# Editing a minibinder against an arginyl tRNA synthetase N-terminal domain-containing protein

The target was the arginyl tRNA synthetase N-terminal domain-containing protein from Candidatus Saccharibacteria.

Target sequence: MEQIISQVVKQLFDQDISVQLTRPDPKFGDFATNVALQLAKPLGKNPREIAETIAEKLRKQEEFSEVSVAGPGFINVKLSDQAVLNFLKERANDKARRSNSCN

Starting binder sequence: QLELSAREFIRIARSVLESGDESDIRMFARFVNRNSENPERREAARHLRAFESGRVTPAMLERLERLFESIAADGGEEDREAVRRVLEVIRRLQ

Modelled complex:
């Protein structure tokens, strides 16, 4: 998911930026990012406007069922059911391999 | 399409419990309640949320143990062993 958001930022603004996800209050979604706030200084633009531009592109991605902008430019996303399934399966499969390892 | 196998359900449940991440537990429970036609899986997922919130009673723990055993009943020995491991995690969180 970080990779998807990072690619969108690269496409829109030609910026290589590390996207960090946090867990917002559940009523706002599954994950949140402040990437638009980080972009405000390099781009010389209002972070809320940057966030709205990013959010518009993210709403076209199948991985996100809802995308919203809050406050000064926080982007909140809710995963589609398929993306939730993939996320949980990948985490569970990775842990199962570690559990079974002798090393 | 979005229905988990018994094995997948058990493995994911263990994973989210071991993580201790409230948001992962909520995400899993939401997914199961929206997409599973199996009422025992939906009930188990709801009980996992109760563990995270600290509202666990001994009766809820016993019910959750029976639910996981029932979910594994249609599987093989690997599924039953996976349930034993999940129940061990559940007992530690108590």
């Amino acid at each position: 998911m970080e990779q998807i958001i990072s690619q969108v930022v690269k496409q829109l603004f030609d910026q290589d930026i590390s996207v960090q996800l946090t867990r917002p209050d559940p009523k706002f979604g599954d994950f949140a990012t402040n990437v638009a706030l980080q972009l405000a200084k390099p781009l010389g633009k209002n972070p809320r406007e940057i966030a709205e531009t990013i959010a518009e592109k993210l709403r076209k991605q199948e991985e996100f069922s809802e995308v919203s902008v809050a406050g000064p430019g926080f982007i909140n996303v809710k995963l589609s059911d398929q993306a939730v399934l993939n996320f949980l399966k990948e985490r569970a499969n990775d842990k199962a391999r570690r559990s079974n390892s002798c090393n | 399409q979005l229905e988990l196998s018994a094995r997948e359900f058990i493995r994911i449940a263990r994973s989210v419990l071991e993580s201790g991440d409230e948001s992962d537990i909520r995400m899993f429970a939401r997914f199961v309640n929206r997409n599973s036609e199996n009422p025992e899986r939906r009930e188990a997922a709801r009980h996992l949320r109760a563990f995270e919130s600290g509202r666990v009673t001994p009766a809820m723990l016993e019910r959750l143990e029976r639910l996981f055993e029932s979910i594994a009943a249609d599987g093989g020995e690997e599924d039953r062993e996976a349930v034993r491991r999940v129940l061990e995690v559940i007992r530690r969180l108590q």

Every structure and binding outcome here was computed, and none was measured experimentally.

## Trial 1: I12->W

I12->W, in the binder's first helix, was expected to hurt binding. Isoleucine had rested against target L88 and K89, and tryptophan reached L85 and A92 as well. However, binder E8 lost its salt bridge to target K89, binder L4 left L85, and binder S23 lost a backbone hydrogen bond to target R23. The large ring may have displaced its neighbors. The starting design remained the parent sequence.

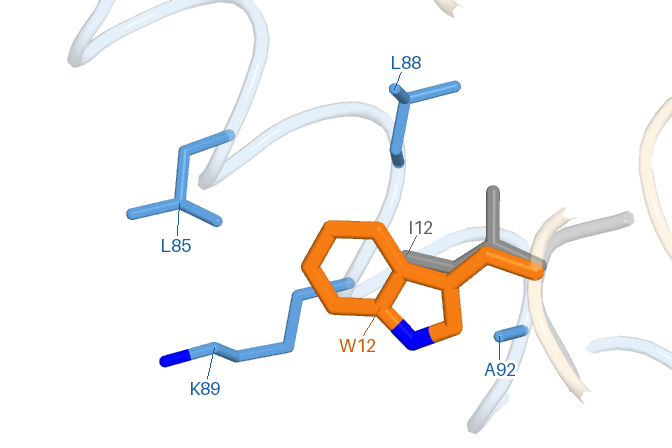
I12->W beside target L85, L88, K89 and A92, with the old side chain gray, the new one orange and target residues blue. In every panel, a dashed line is a polar contact in that particular model; some don't hold up in repeat predictions, and the text doesn't count them.

## Trial 2: S23->V

In the second helix, S23->V was expected to hurt. Serine had touched target R23 and made a backbone hydrogen bond to it. Valine kept the touch and reached target D30, but the hydrogen bond disappeared. A branched, nonpolar group probably suited these charged surroundings poorly, and the edit was dropped.

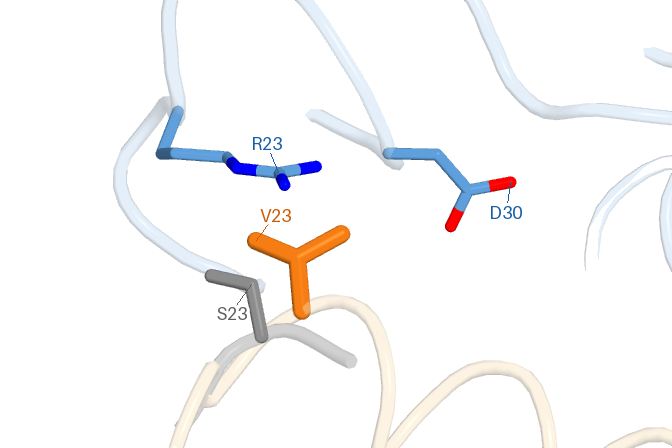
S23->V with target R23 and D30.

## Trial 3: A6->L, E8->D, E22->A

Together, A6->L, E8->D and E22->A were expected to help. Binder positions 6 and 22 had no lasting contact with the target before or after, and the shorter D8 preserved the salt bridge to target K89. Binder S23 lost its backbone hydrogen bond to target R23, which therefore seemed dispensable. The contacts did not explain the gain, and no single edit could be credited. All three entered the parent sequence.

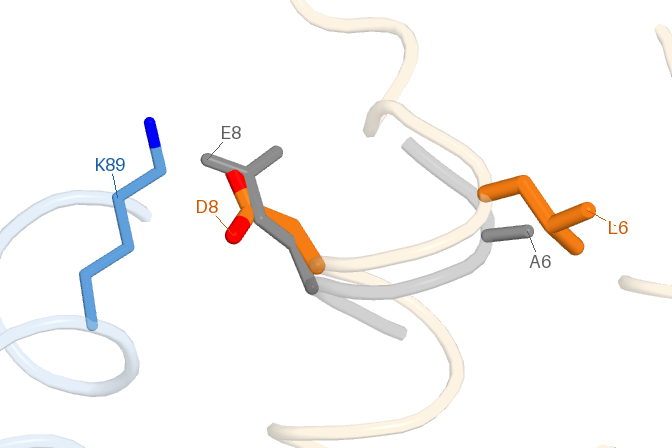
E8->D and A6->L, shown with target K89.

## Trial 4: R11->A, D24->E, F28->I

The combination of R11->A, D24->E and F28->I was expected to hurt greatly. Binder R11 had lain against target A92 and hydrogen-bonded to N93, whereas alanine only grazed A92. E24 kept the salt bridge to target R91 and touched F87, but lost the bridge to R23. I28 still met target L88, as phenylalanine had. The lost polar contacts were plausible causes, though the blame could not be divided. None of the edits was kept.

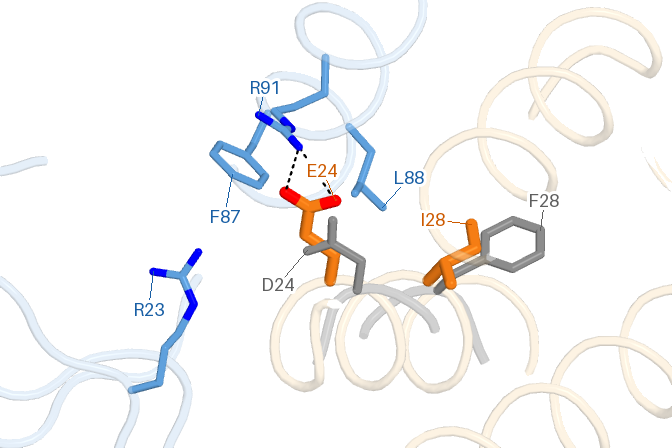
D24->E and F28->I with target R23, F87, L88 and R91.

## Trial 5: R11->F, D21->F, R34->P

R11->F, D21->F and R34->P were expected to hurt severely, and the variant could not be placed reliably on the target. In the parent sequence, R11 had hydrogen-bonded to target N93, the loop residue D21 had brushed target R23 and R91, and R34 had formed a salt bridge with target D81. The replacements removed each of these charges, and proline could also have disrupted the second helix. The set was discarded.

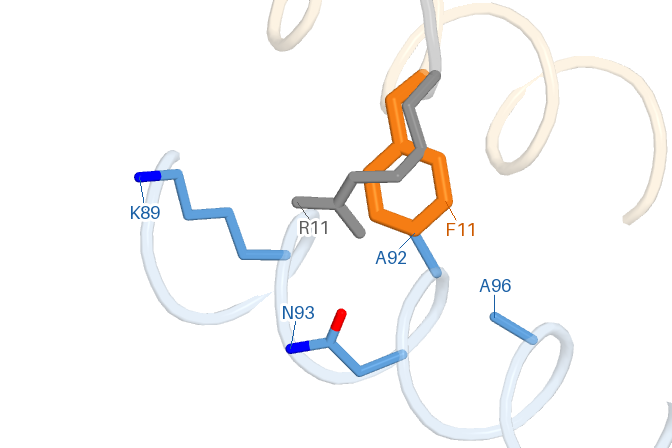
R11->F with target K89, A92, N93 and A96.

## Trial 6: D24->M

On its own, D24->M was expected to hurt. Aspartate had formed salt bridges with target R23 and R91, while the uncharged methionine merely leaned on R91. Binder M27 also drew away from target V84 and L88. Hydrophobic contact appeared a poor substitute for a negative charge between arginines, and D24 stayed.

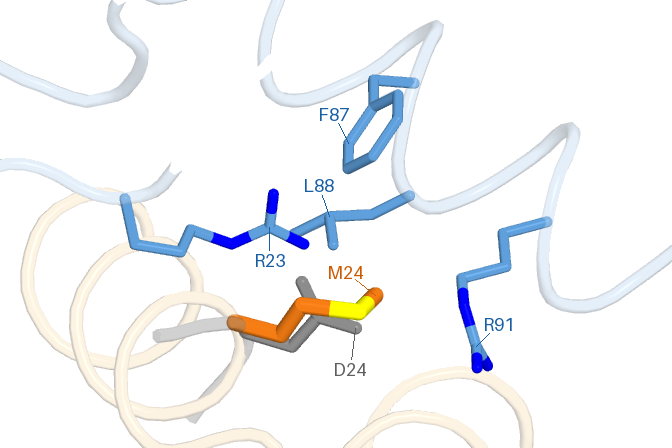
D24->M with target R23, F87, L88 and R91.

## Trial 7: D8->M, S15->L, S23->D

Made together, D8->M, S15->L and S23->D were expected to hurt a great deal. M8 touched target K89 but could not form aspartate's salt bridge. L15 extended serine's contact with target A92 to R91 and K95. D23 lay against target R23, as serine had, without forming a salt bridge. Elsewhere, binder R11 lost its hydrogen bond to target N93 and binder I12 left K89. Added bulk apparently did not offset the lost polar contacts, and the variant was set aside.

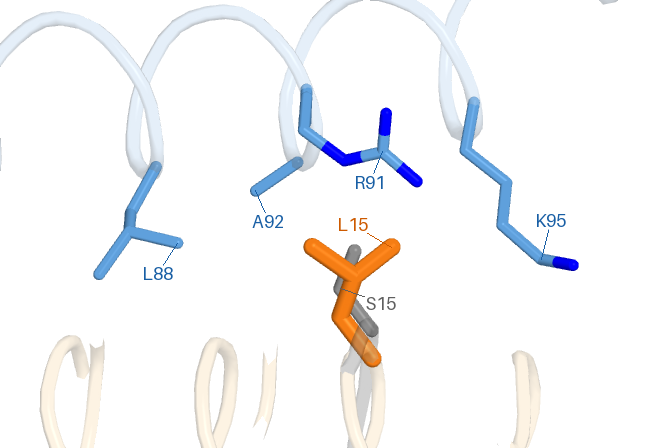
S15->L with target L88, R91, A92 and K95.

## Trial 8: S15->T

S15->T was expected to leave binding about the same. Threonine, a methyl group larger than serine, kept the contact with target A92 and added R91. Binder E18 gained a salt bridge to target K95, while binder M27 lost touch with target L88. The position seemed to tolerate a small enlargement without benefiting, so the parent sequence retained serine.

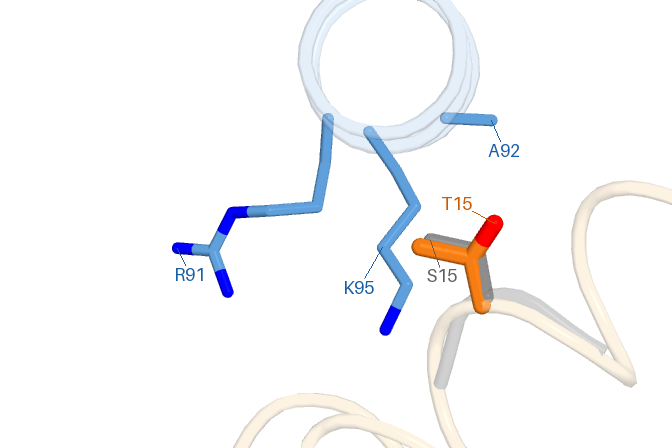
S15->T with target R91, A92 and K95.

## Trial 9: D24->E

Tried alone, D24->E was expected to hurt. Glutamate held the salt bridge to target R91 and reached F87, but gave up aspartate's bridge to R23. Binder M27 also lost contact with target V84 and L88. Since the charge was unchanged, length seemed to matter: the extra methylene probably carried the carboxylate out of position between the arginines. Aspartate was retained.

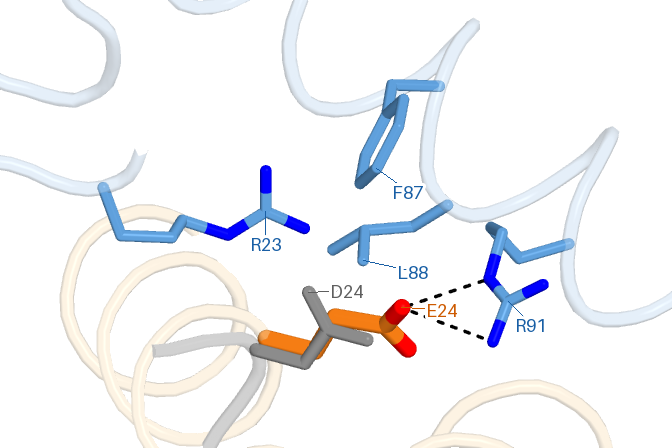
D24->E with target R23, F87, L88 and R91.

## Trial 10: D24->Y

With D24->Y, the edit was expected to hurt substantially. Tyrosine lay against target F87 and R91 and hydrogen-bonded to R23, and binder S23 gained a hydrogen bond to that arginine too. Aspartate's salt bridges were gone, however. Every replacement tried at position 24 had lost the bridge to target R23, suggesting that a short acidic side chain fitted best. The parent sequence was unchanged.

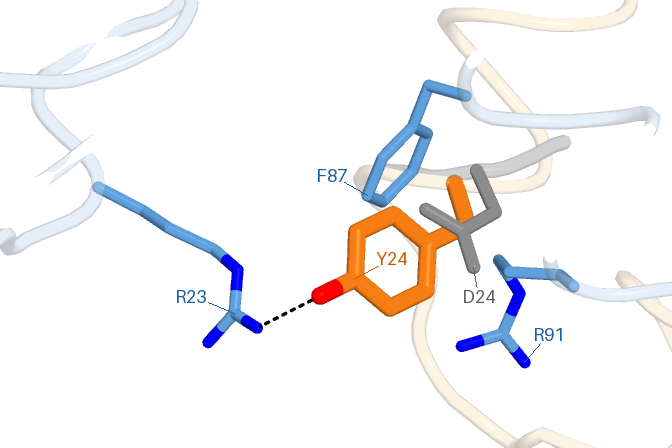
D24->Y with target R23, F87 and R91.

## Trial 11: F31->W

F31->W, in the binder's second helix, was expected to hurt. Like phenylalanine, tryptophan sat against target D81, V84 and L85, and it added a hydrogen bond to the D81 backbone. Farther away, binder R11 lost its hydrogen bond to target N93. The larger ring may have shifted the binder slightly, costing more than the new bond supplied. The edit was not carried forward.

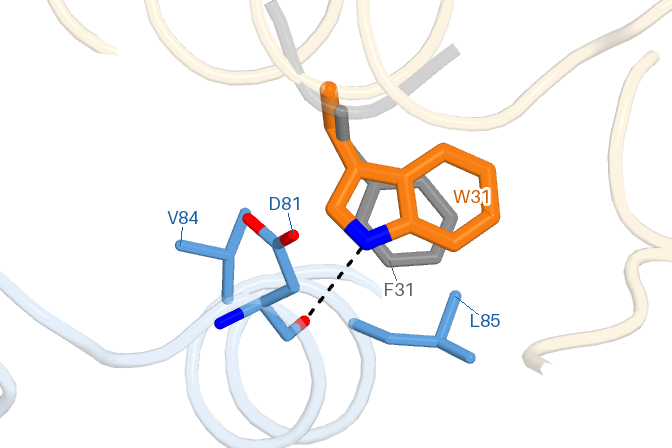
Binder F31->W with target D81, V84 and L85.

## Trial 12: L2->I, S23->Q, F31->Y

As a group, L2->I, S23->Q and F31->Y were expected to hurt. L2, near the binder's N-terminus, had touched target D81 and Q82, but isoleucine made no persistent contact. Q23 reached target P26 in addition to R23. Y31 kept phenylalanine's contacts with target D81, V84 and L85, although it brought a hydroxyl to a partly hydrophobic patch. No edit could be singled out, and all were dropped.

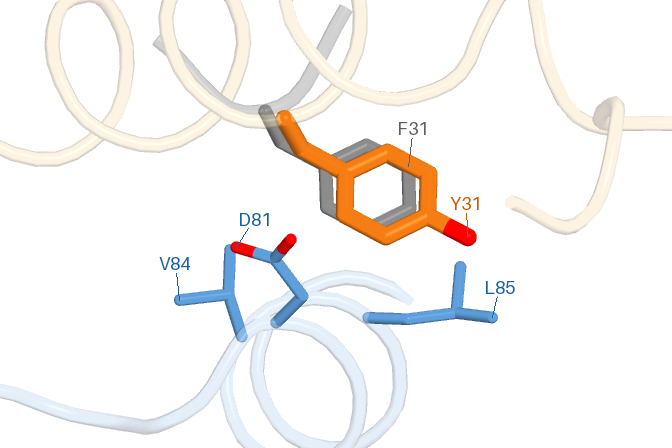
Binder F31->Y with target D81, V84 and L85.

## Trial 13: V16->I, F28->P, F31->L

V16->I, F28->P and F31->L were expected to hurt badly, with no dependable binding arrangement emerging. Binder V16 had only skimmed target L88, whereas binder F28 had rested on it and binder F31 had covered target D81, V84 and L85. The edits removed both aromatic rings from this surface and put proline within the second helix. Either change could have undermined the interface, so the cause stayed uncertain. The parent sequence was kept.

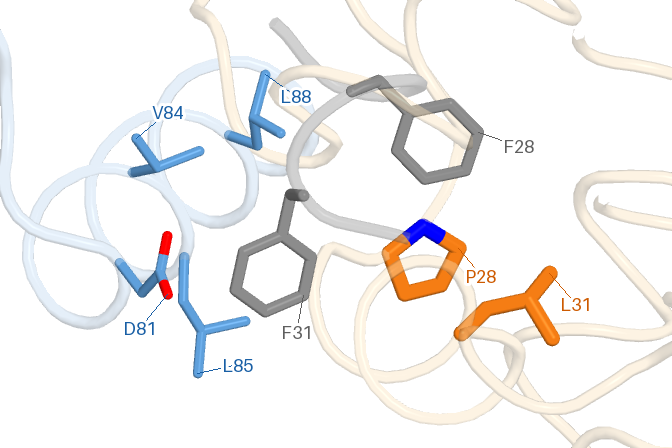
Binder F31->L and F28->P, with the variant overlaid on the earlier design's pose, beside target D81, V84, L85 and L88.

## Trial 14: S23->G

S23->G was expected to help. Serine had pressed against target R23, while glycine made only a glancing contact. Binder M27 gained target L79 and lost L88, an exchange also seen in the unfavorable trial 12 and so unlikely to explain the gain alone. Removing the side chain may have left target R23 more room beside binder D21 and D24. That reading fitted the poorer results with valine, aspartate and glutamine, although the last two came with other edits. G23 joined the parent sequence.

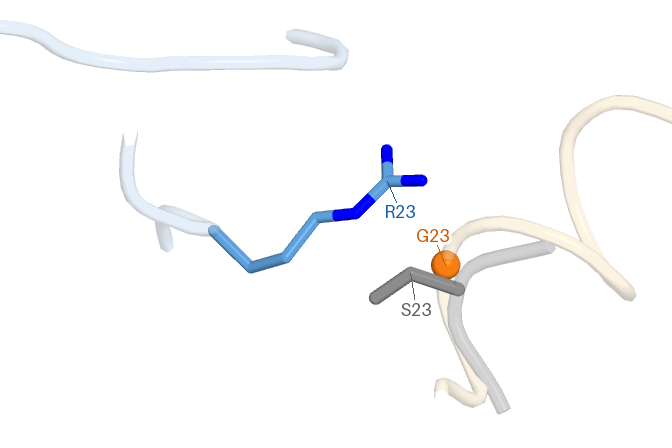
Binder S23->G with target R23.

## Trial 15: N35->L

N35->L, toward the end of the second helix, was expected to hurt considerably. Asparagine had hydrogen-bonded to target D81, but leucine hardly reached it. A new contact between binder D24 and target L88 did not compensate. The similarly sized leucine lacked an amide, which suggested that the acidic D81 needed a hydrogen-bond donor here. N35 stayed.

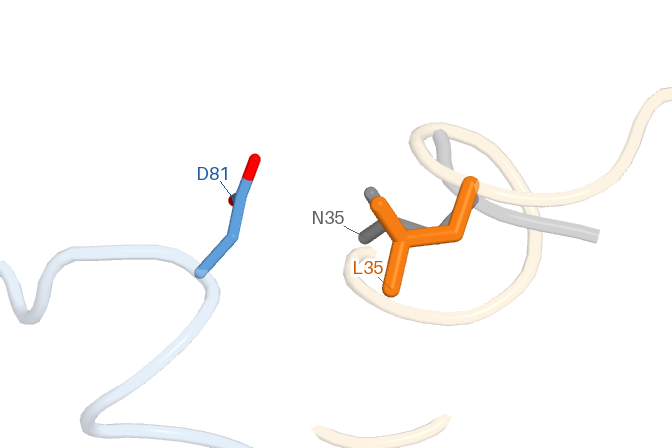
N35->L with target D81.

## Trial 16: F68->I

In the fourth helix, F68->I was expected to hurt markedly. Neither residue made sustained contact with the target, and binder L4 even gained a contact with target L85, so the interface did not explain the result. Phenylalanine may have supported the binder's own fold in a way that the smaller, branched isoleucine could not. The edit was dropped.

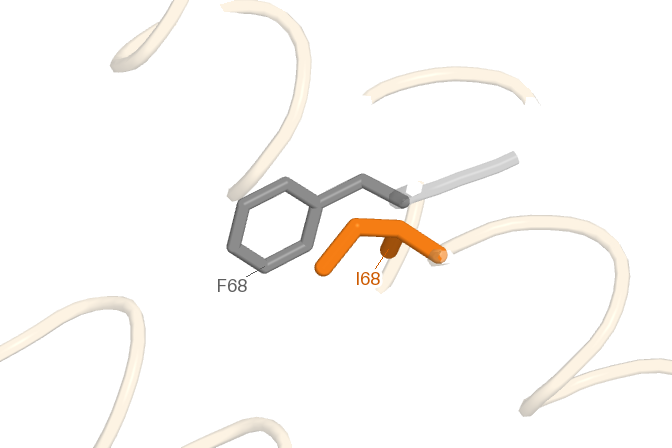
F68->I, with no target residue near enough to be drawn.

## The resulting design

The best design came from trial 14 and carried A6->L, E8->D, E22->A and S23->G. It was predicted to bind far better than the starting design, with a confidently modelled interface.

Final binder sequence: QLELSLRDFIRIARSVLESGDAGDIRMFARFVNRNSENPERREAARHLRAFESGRVTPAMLERLERLFESIAADGGEEDREAVRRVLEVIRRLQ

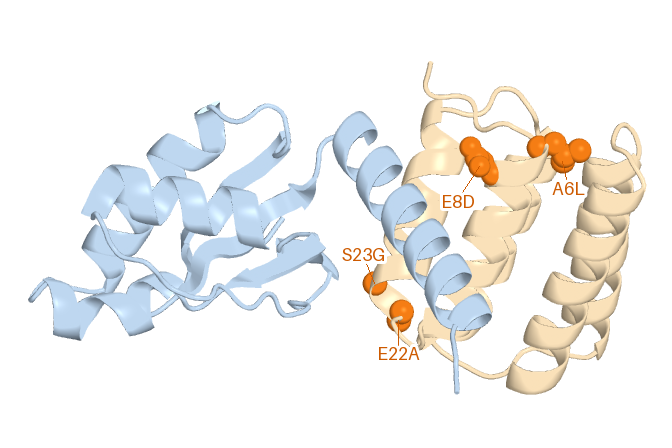
The whole final complex, with the target pale blue, the binder pale orange and side chains that differ from the start as orange spheres.

## What this target wants from a binder

The predictions favored a hydrophobic center supplied by the binder's first two helices. Binder I12 and F28 met target L88, binder F31 covered target V84 and L85, and binder M27, which was never edited, lay across target D30, F31, L79, V84 and F87. Isoleucine at 12 and phenylalanine at 31 were preferred to tryptophan, despite its extra contacts.

Around that center, the predictions favored matched polar partners. The best-supported were a short acid at binder position 24, bridging target R23 and R91, and a hydrogen-bond donor at 35 for target D81. The final model also paired binder D8 with target K89, R11 with target N93, D21 with target R23, R30 with target D30, and R34 with target D81, though none of these was tested alone. Glycine was favored at binder position 23, and serine or threonine served about equally at 15.

The predictions argued against trading these polar contacts for hydrophobic bulk, lengthening D24, or shrinking F68 to isoleucine, even though it lay away from the target. Proline in the second helix also looked best avoided, although it appeared only alongside other edits.